# Side chains at the interface of a minibinder and RsbW

The target was the serine-protein kinase RsbW from Enterobacteriaceae.

Target sequence: MSAVLTLPARLDALGPLADALAQFMAPLPVDDGWRFAFDLAVCEAAANVIRHALEETPARHFTVEFHRDDASAWVKLADDGNAIPDDRLDAARDRAQDDDAALMSEGGRGLMLIYACVDEVDYRAGQINSLTLRKRFTGDVVT

Starting binder sequence: NDSDYQLVLVADGEKFPVYAPELSLDEKARLLWKVLASLGIDPSNYKLFAVPKGPGEPIEIEYRP

Modelled complex:
């Protein structure tokens, strides 16, 4: 079963997003560590959409879709805003791995936290940009 | 009241708001430090604050292993 949420590009939309995400996660067969990690990743991803793709423009909106199956949950964020060019995506990923990470945009450390908290991250640029975060149900962060 | 504060992780000048509204501030802090530890991150490089949503000063939350 999936649900769709439409949010304005304002940072205070992250509160309602986190509330909806908590409701979506409540029945999942996971512990609080899993829920916390997924919340951290999804909220940081949404903050990046608000700040960078939509430039904090309240009249603009993005969508968040919540999905699950028997093995995993995934969240798809979609916007019609600014995409990151392919060469910048490659550079940001490469620089996140070296000493220049601190000189990147504010999103550099956020992306590293997202990758640490979920199992898969997929970004696709287009007329509609999409970011999908997937986490499998089989893991505590620490046992 | 825990709902009167926004938890914020700070690293090298970058700020990361932490939500997870179903958890208390203490639970969020504990889990955040566990996540960072699982990544091999030295906690001395990070600071954690409870920032009041209204007037008032941020409260630093100490790392407790």
């Amino acid at each position: 079963m999936s649900a769709v949420l439409t949010l304005p590009a304002r940072l205070d939309a992250l509160g309602p997003l986190a509330d909806a995400l908590a409701q979506f996660m409540a029945p999942l067969p996971v512990d609080d560590g899993w829920r916390f990690a997924f919340d951290l990743a999804v909220c940081e991803a949404a903050a990046n959409v608000i700040r960078h793709a939509l430039e904090e423009t309240p009249a603009r909106h993005f969508t968040v879709e919540f999905h699950r199956d028997d093995a995993s949950a995934w969240v798809k964020l979609a916007d019609d805003g600014n995409a990151i060019p392919d060469d910048r995506l490659d550079a940001a990923r490469d620089r996140a791995q070296d000493d220049d990470a601190a000189l990147m945009s504010e999103g550099g450390r956020g992306l590293m936290l997202i990758y640490a908290c979920v199992d898969e991250v997929d970004y696709r640029a287009g007329q509609i940009n999409s970011l999908t975060l997937r986490k499998r149900f089989t893991g505590d962060v620490v046992t | 009241n825990d709902s009167d504060y926004q938890l914020v992780l700070v690293a090298d000048g970058e700020k990361f708001p932490v939500y997870a509204p179903e958890l208390s501030l203490d639970e969020k802090a504990r889990l955040l430090w566990k996540v960072l530890a699982s990544l091999g991150i030295d906690p001395s490089n990070y600071k954690l604050f409870a920032v009041p949503k209204g007037p008032g000063e941020p409260i630093e939350i100490e790392y407790r292993p």

All structures and effects on binding described here were computed, and none was measured.

## The binder's loop and second strand

Step 1, L23W, ranked about level with the starting design, which remained the incumbent, the design on which the next replacement was made. In the binder's loop, L23 had only grazed target D32 and F36. The tryptophan lay against both and reached target R35. Nearby, binder Y19 picked up target G15, while binder E22 met target A22 and formed a salt bridge with R35. The added contacts brought no clear predicted benefit.

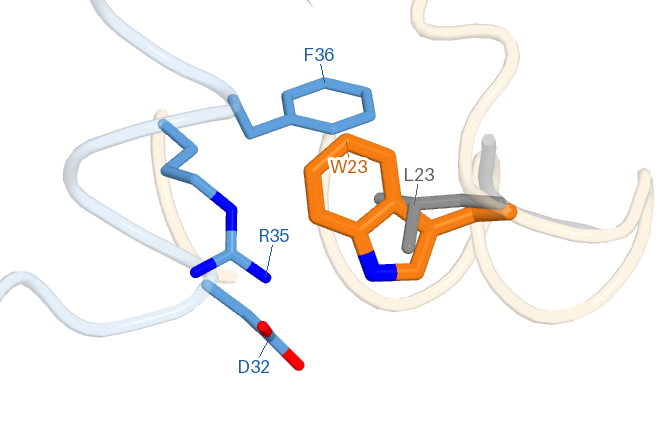
L23W beside target D32, R35 and F36, with the old side chain in gray, the new one in orange and the target's residues in blue. The close-ups each come from a single predicted structure, whose polar contacts are dashed; the description keeps to bonds found in a majority of the models.

Step 2 made the replacement F16E, and the design ranked far lower. On the binder's second strand, F16 had rested against target E44, R109, G110 and L113, whereas the glutamate variant could not be placed reliably. Losing the ring probably uncovered a largely nonpolar patch, and although a carboxylate might pair with R109, it would also sit near the like charge of E44.

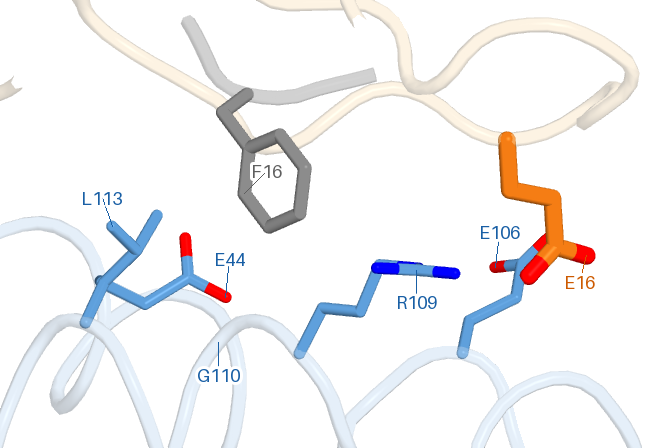
F16E laid onto the earlier design's pose, with target E44, R109, G110 and L113.

The pair F16W/P21V, in step 3, ranked far below the incumbent. Binder F16 had occupied the site between target E44 and L113, and P21 in the loop had touched target A18; with both replaced, no trustworthy complex emerged. The indole may have been too large, or the loop may have needed proline's rigidity, but the effects could not be separated.

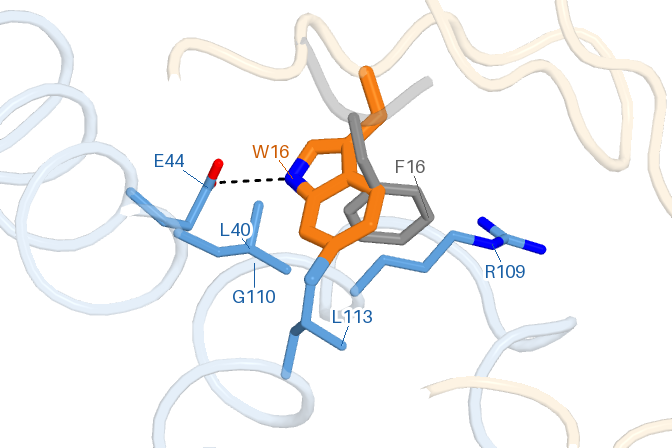
F16W among target L40, E44, R109, G110 and L113.

## The binder's helix and the contacts around it

With L31R, step 4 ranked far lower. L31, on the binder's helix, had leaned on target D32 and F36. Arginine might seem a natural partner for that aspartate, yet the prediction settled on no clear binding mode. A long, charged side chain was perhaps hard to accommodate so close to the F36 ring.

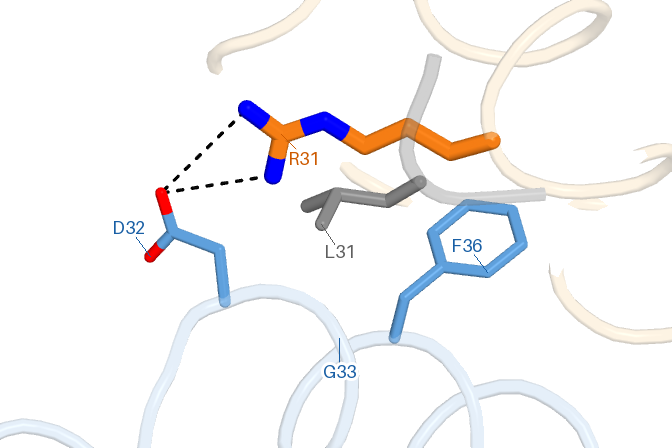
L31R next to target D32, G33 and F36.

Step 5, F16E/S38L, came out far lower in the ranking. Binder S38, on the helix, had made no lasting contact with the target, and the variant's position was too uncertain to show whether leucine made any. Since F16E alone had been enough for a large drop, the safe reading was only that S38L did not rescue it.

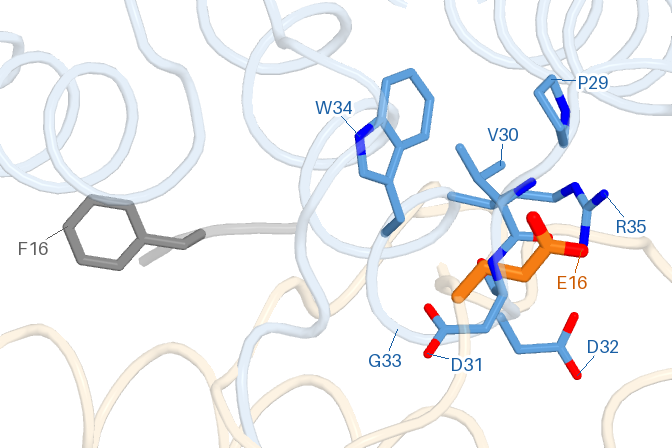
The variant carrying F16E laid onto the earlier design's pose, with target residues P29 through R35.

In step 6, E14F/L23M ranked far lower than the incumbent. E14, on the binder's second strand, had lain against target R109 and formed a salt bridge with it, while binder L23 had sat at the fringe of target D32 and F36. The variant gave no dependable geometry. Loss of the charge pair was a plausible cause, although the methionine could also have contributed.

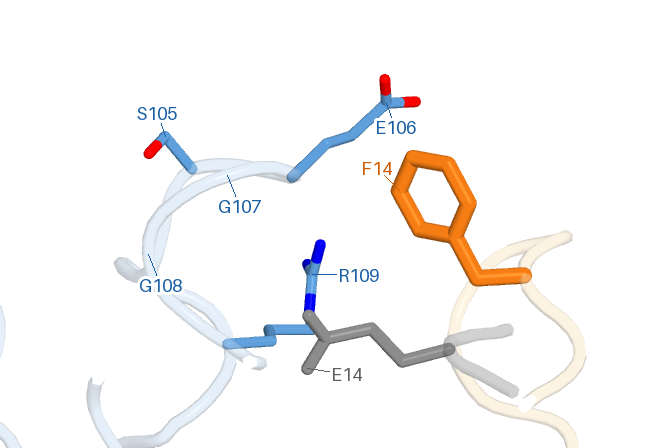
E14F near the target stretch from S105 to R109.

Step 7 introduced P21H and ranked far lower. The binder's proline had sat against A18 on a target helix, and with histidine there the binder found no convincing position. Proline offers a compact nonpolar surface and restricts the backbone, so it may have held the neighboring loop residues in place. That would also fit the result for the pair containing P21V.

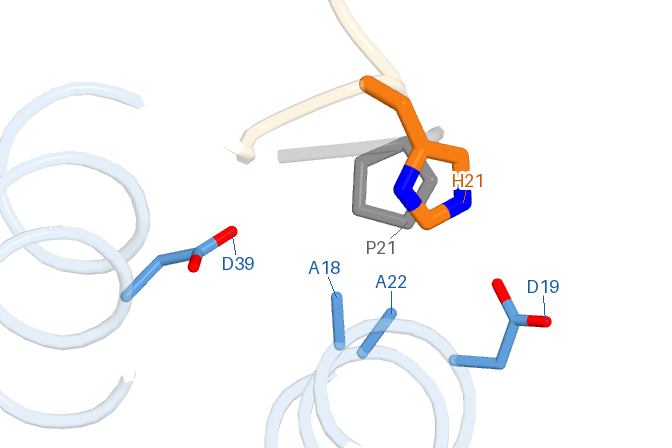
P21H with target A18, D19, A22 and D39.

L31V, the replacement in step 8, ranked far below the incumbent. Leucine's contacts with target D32 and F36 gave way to a complex too uncertain to interpret. Valine is shorter, branches at the beta carbon and is less comfortable in a helix, so either reach or helix stability may have suffered. Being hydrophobic was evidently not sufficient here.

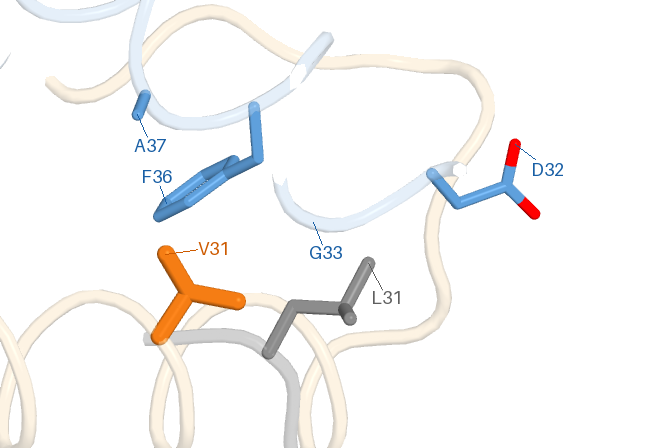
L31V facing target D32, G33, F36 and A37.

Step 9 brought L31H, which ranked far higher and became the incumbent. Where leucine had touched target D32 and F36, histidine lay against G33 and F36. Elsewhere, binder Y19 gained target G15 and binder V35 gained target C117, while binder E14 stopped packing against target R109 but kept its salt bridge. Glycine leaves a helix backbone exposed, and a moderately sized, polar, mostly uncharged side chain may have suited that surface better than leucine, valine or arginine.

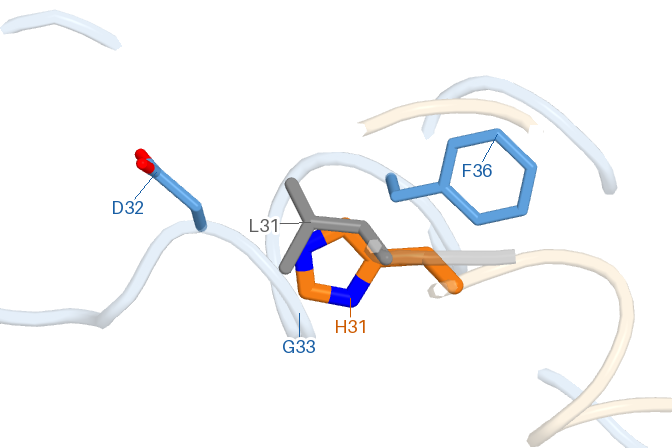
L31H alongside target D32, G33 and F36.

## Around target R109 and F36

Made on the design carrying H31, E14D in step 10 left the ranking essentially unchanged and was not kept. Aspartate on the binder's strand formed a salt bridge with target R109, just as glutamate had. Arginine is long and flexible, which probably let it meet an acid of either length.

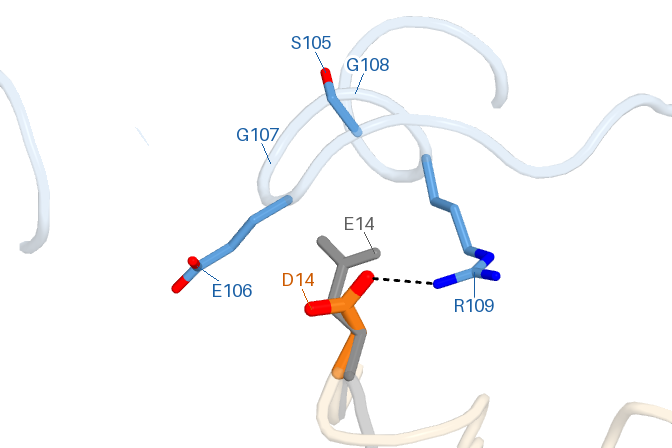
E14D with target R109 and the preceding residues S105 to G108.

Step 11, K28V, ranked far lower. In the incumbent, K28 on the binder's helix lay against target F36; the valine variant had no well-defined place on the target. Lysine's methylene chain can cover an aromatic ring while leaving its charge in water. Valine probably lacked that reach and may also have weakened the helix.

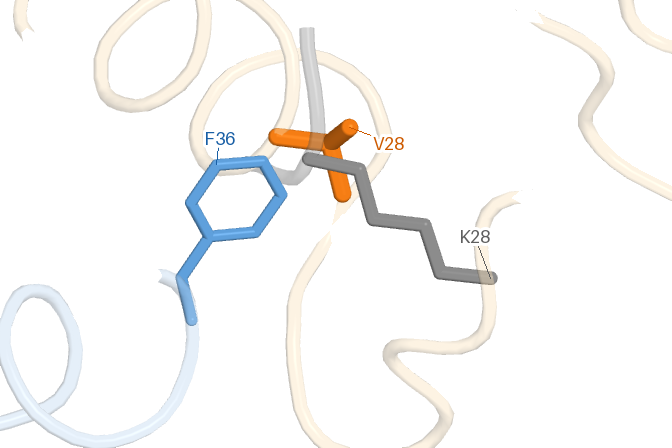
K28V beside target F36.

L39W ranked lower than the incumbent in step 12. On the binder's helix, L39 had contacted target A96, M112 and A116. Tryptophan kept these and added target Y115, and binder Y46 gained a hydrogen bond to target R109. The contacts did not explain the decline, though the rigid indole may have been an awkward fit.

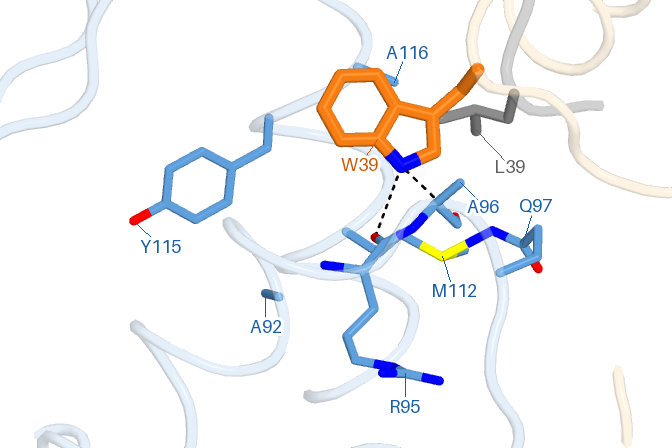
L39W among target A96, M112, Y115 and A116.

In step 13, L23A sent the design far lower in the ranking. In this incumbent, binder L23 was seated against target D32 and F36, and trimming it to a methyl group left no credible complex. Taken with the neutral result for tryptophan on the starting design, this suggested that the position needed some nonpolar bulk but gained little from more than leucine supplied.

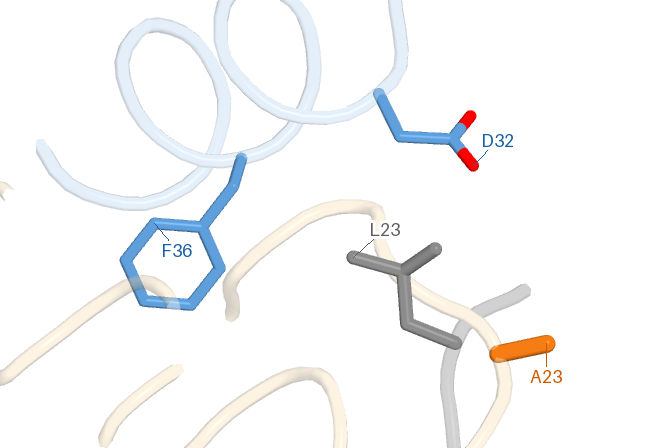
L23A superposed on the earlier design's pose, with target D32 and F36.

Step 14 tested A20T, which ranked far lower. A20, in the binder's loop, had nestled against target F36 and D39, with its backbone hydrogen-bonded to D39. No reliable arrangement was predicted with threonine. A backbone hydrogen bond demands a close approach, and there was probably little room for a larger, branched side chain.

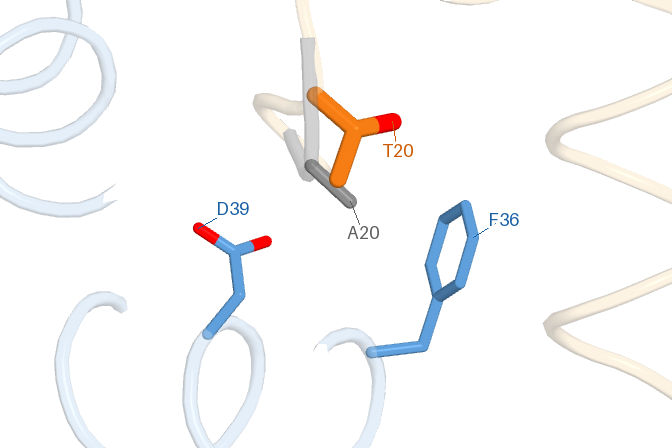
A20T next to target F36 and D39.

The combination E14Y/A20S ranked far below the incumbent in step 15. It removed the binder acid that had paired with target R109 and added a hydroxyl where alanine had fitted against target F36 and D39. The binder's placement became uncertain. Either replacement could have been responsible, since the result echoed both A20T and the pair containing E14F.

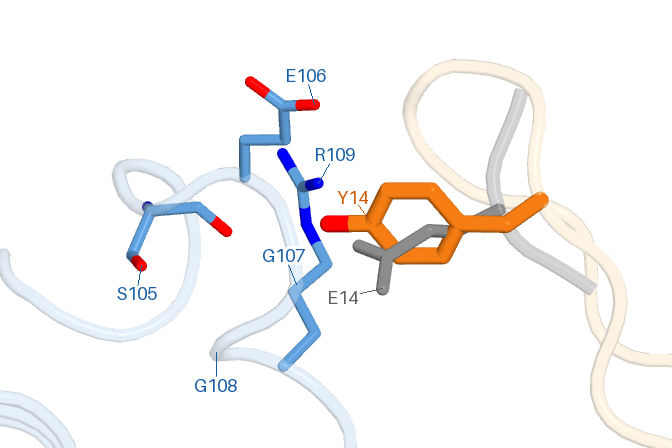
E14Y overlaid on the earlier design's pose, with target S105 through R109.

Step 16, H31Q, ranked about the same as the incumbent, so histidine stayed. Glutamine kept the contact with target F36 but not with G33, and binder K28 lost its own contact with F36. This argued that neither the imidazole ring nor the touch on G33 was essential. What histidine and glutamine share, moderate length and polarity without a fixed charge, seemed the better explanation for their standing.

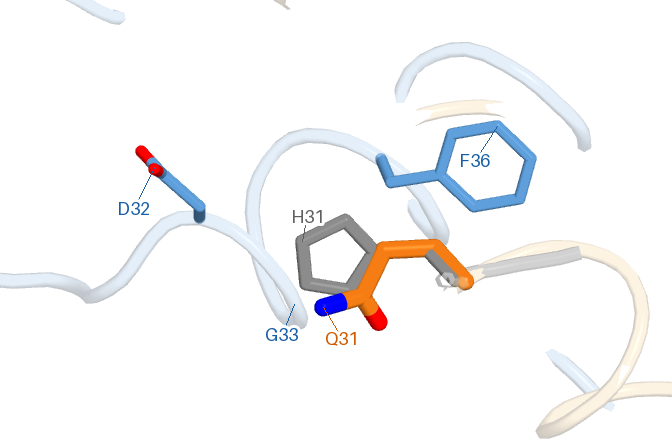
H31Q facing target D32, G33 and F36.

## The target's M112 and L113 surface and the loop's edge

L32M/L39M, in step 17, ranked higher and took over as the incumbent. Both replacements lay on the binder's helix. L32 had touched target F36, and M32 extended to target L40 as well. M39 retained target M112 and A116 while trading A96 for L113, and binder Y46 gained a hydrogen bond to target R109. Flexible, unbranched methionines may have followed these nonpolar surfaces more closely, but neither was tested alone, so the credit belonged to the pair.

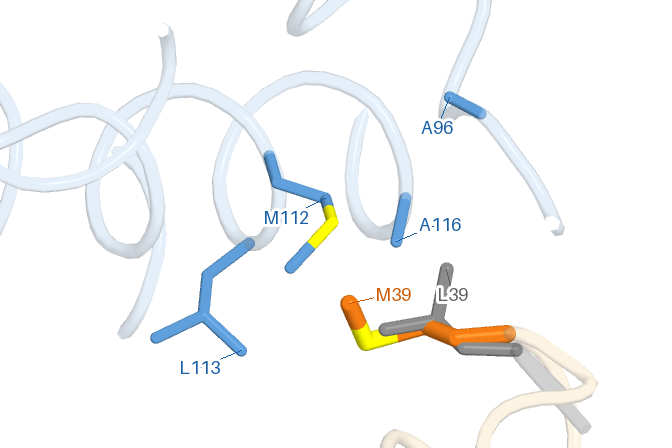
L39M with target A96, M112, L113 and A116.

Step 18 made the replacement E22G, which ranked on a par with the incumbent and was not carried forward. E22, in the binder's loop, had only brushed target A22, M25 and R35. Glycine made no persistent contact, and binder P21 lost its touch on target A22. The glutamate appeared to contribute little to predicted binding, in contrast to the residues on either side of it.

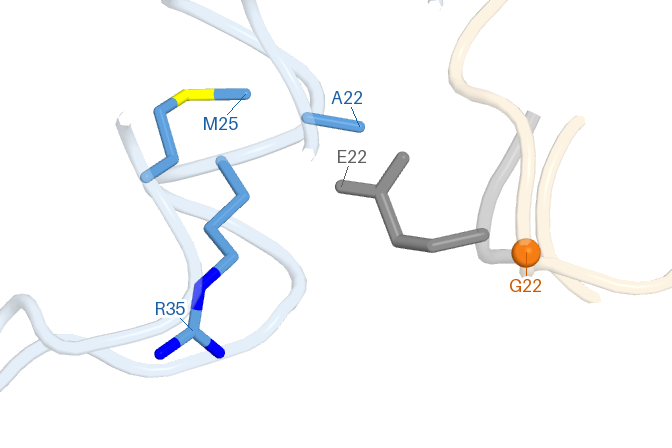
E22G near target A22, M25 and R35.

With A11W, step 19 ranked higher and became the incumbent. On the binder's first strand, alanine had reached only target R109, whereas tryptophan spread across R109, M112 and L113. Binder D12 also gained packing against R109, while binder Y46 lost its hydrogen bond to that arginine. The broad indole probably helped by covering the arginine's chain and the adjoining nonpolar surface. The Y46 bond, which had appeared in both a lower and a higher ranking variant, did not track the outcomes.

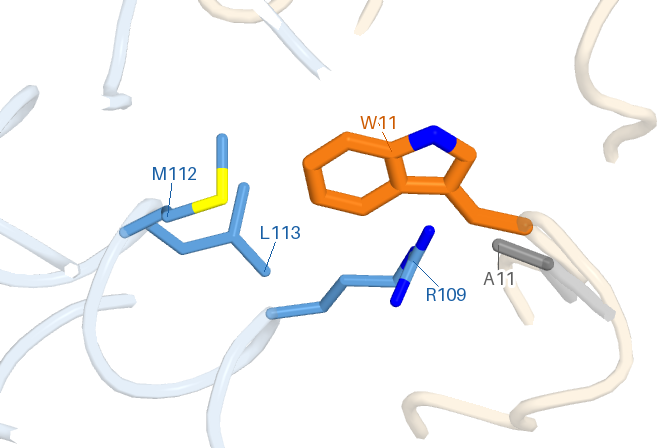
A11W beside target R109, M112 and L113.

## The interface as a whole

The best design carried A11W/L31H/L32M/L39M. It ranked far higher than the start, and its interface was predicted with confidence.

Final binder sequence: NDSDYQLVLVWDGEKFPVYAPELSLDEKARHMWKVLASMGIDPSNYKLFAVPKGPGEPIEIEYRP

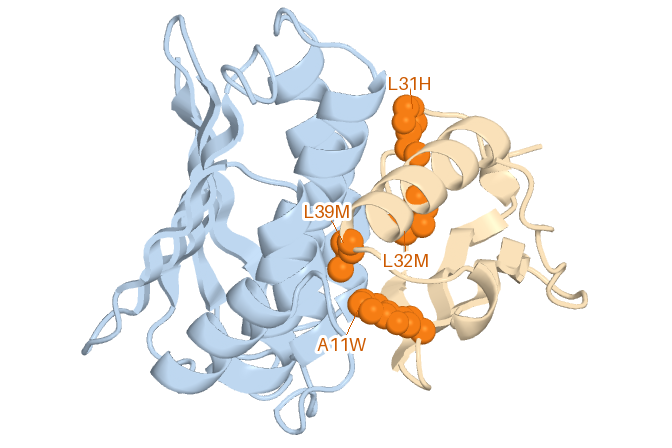
The whole final complex, with the target in pale blue, the binder in pale orange and the side chains that differ from the start as orange spheres.

The predictions favored a binder that covered two main patches of RsbW. The first centered on target F36, which was surrounded by binder V18, L23, K28, H31, M32 and V35. Here they preferred a sizable nonpolar residue at binder position 23, lysine over valine at 28, and histidine or glutamine at 31. Leucine at 31 ranked much lower than histidine, and valine and arginine lower still.

The second patch ran along the target helix from R109 to C117. It favored phenylalanine at binder position 16 and tryptophan at 11, with methionine at 39 favored in combination with methionine at 32. Binder D12 supplied the salt bridge to target R109 in the final model. Either acid served at binder position 14, while aromatic residues there appeared only in pairs that ranked far lower.

In the binder's loop, the predictions favored a small alanine at 20, with its backbone bonded to target D39, and proline at 21. Binder Y19 lay against target L14, G15, A18 and C43, though it was never varied, and position 22 tolerated losing its side chain. The replacements to avoid, on this computed evidence, were an acid at 16, larger residues at 20 or 21, and shortened side chains at 23, 28 or 31. Extra bulk paid off only in a suitable place: tryptophan added contacts at 11, 23 and 39, but improved predicted binding only at 11.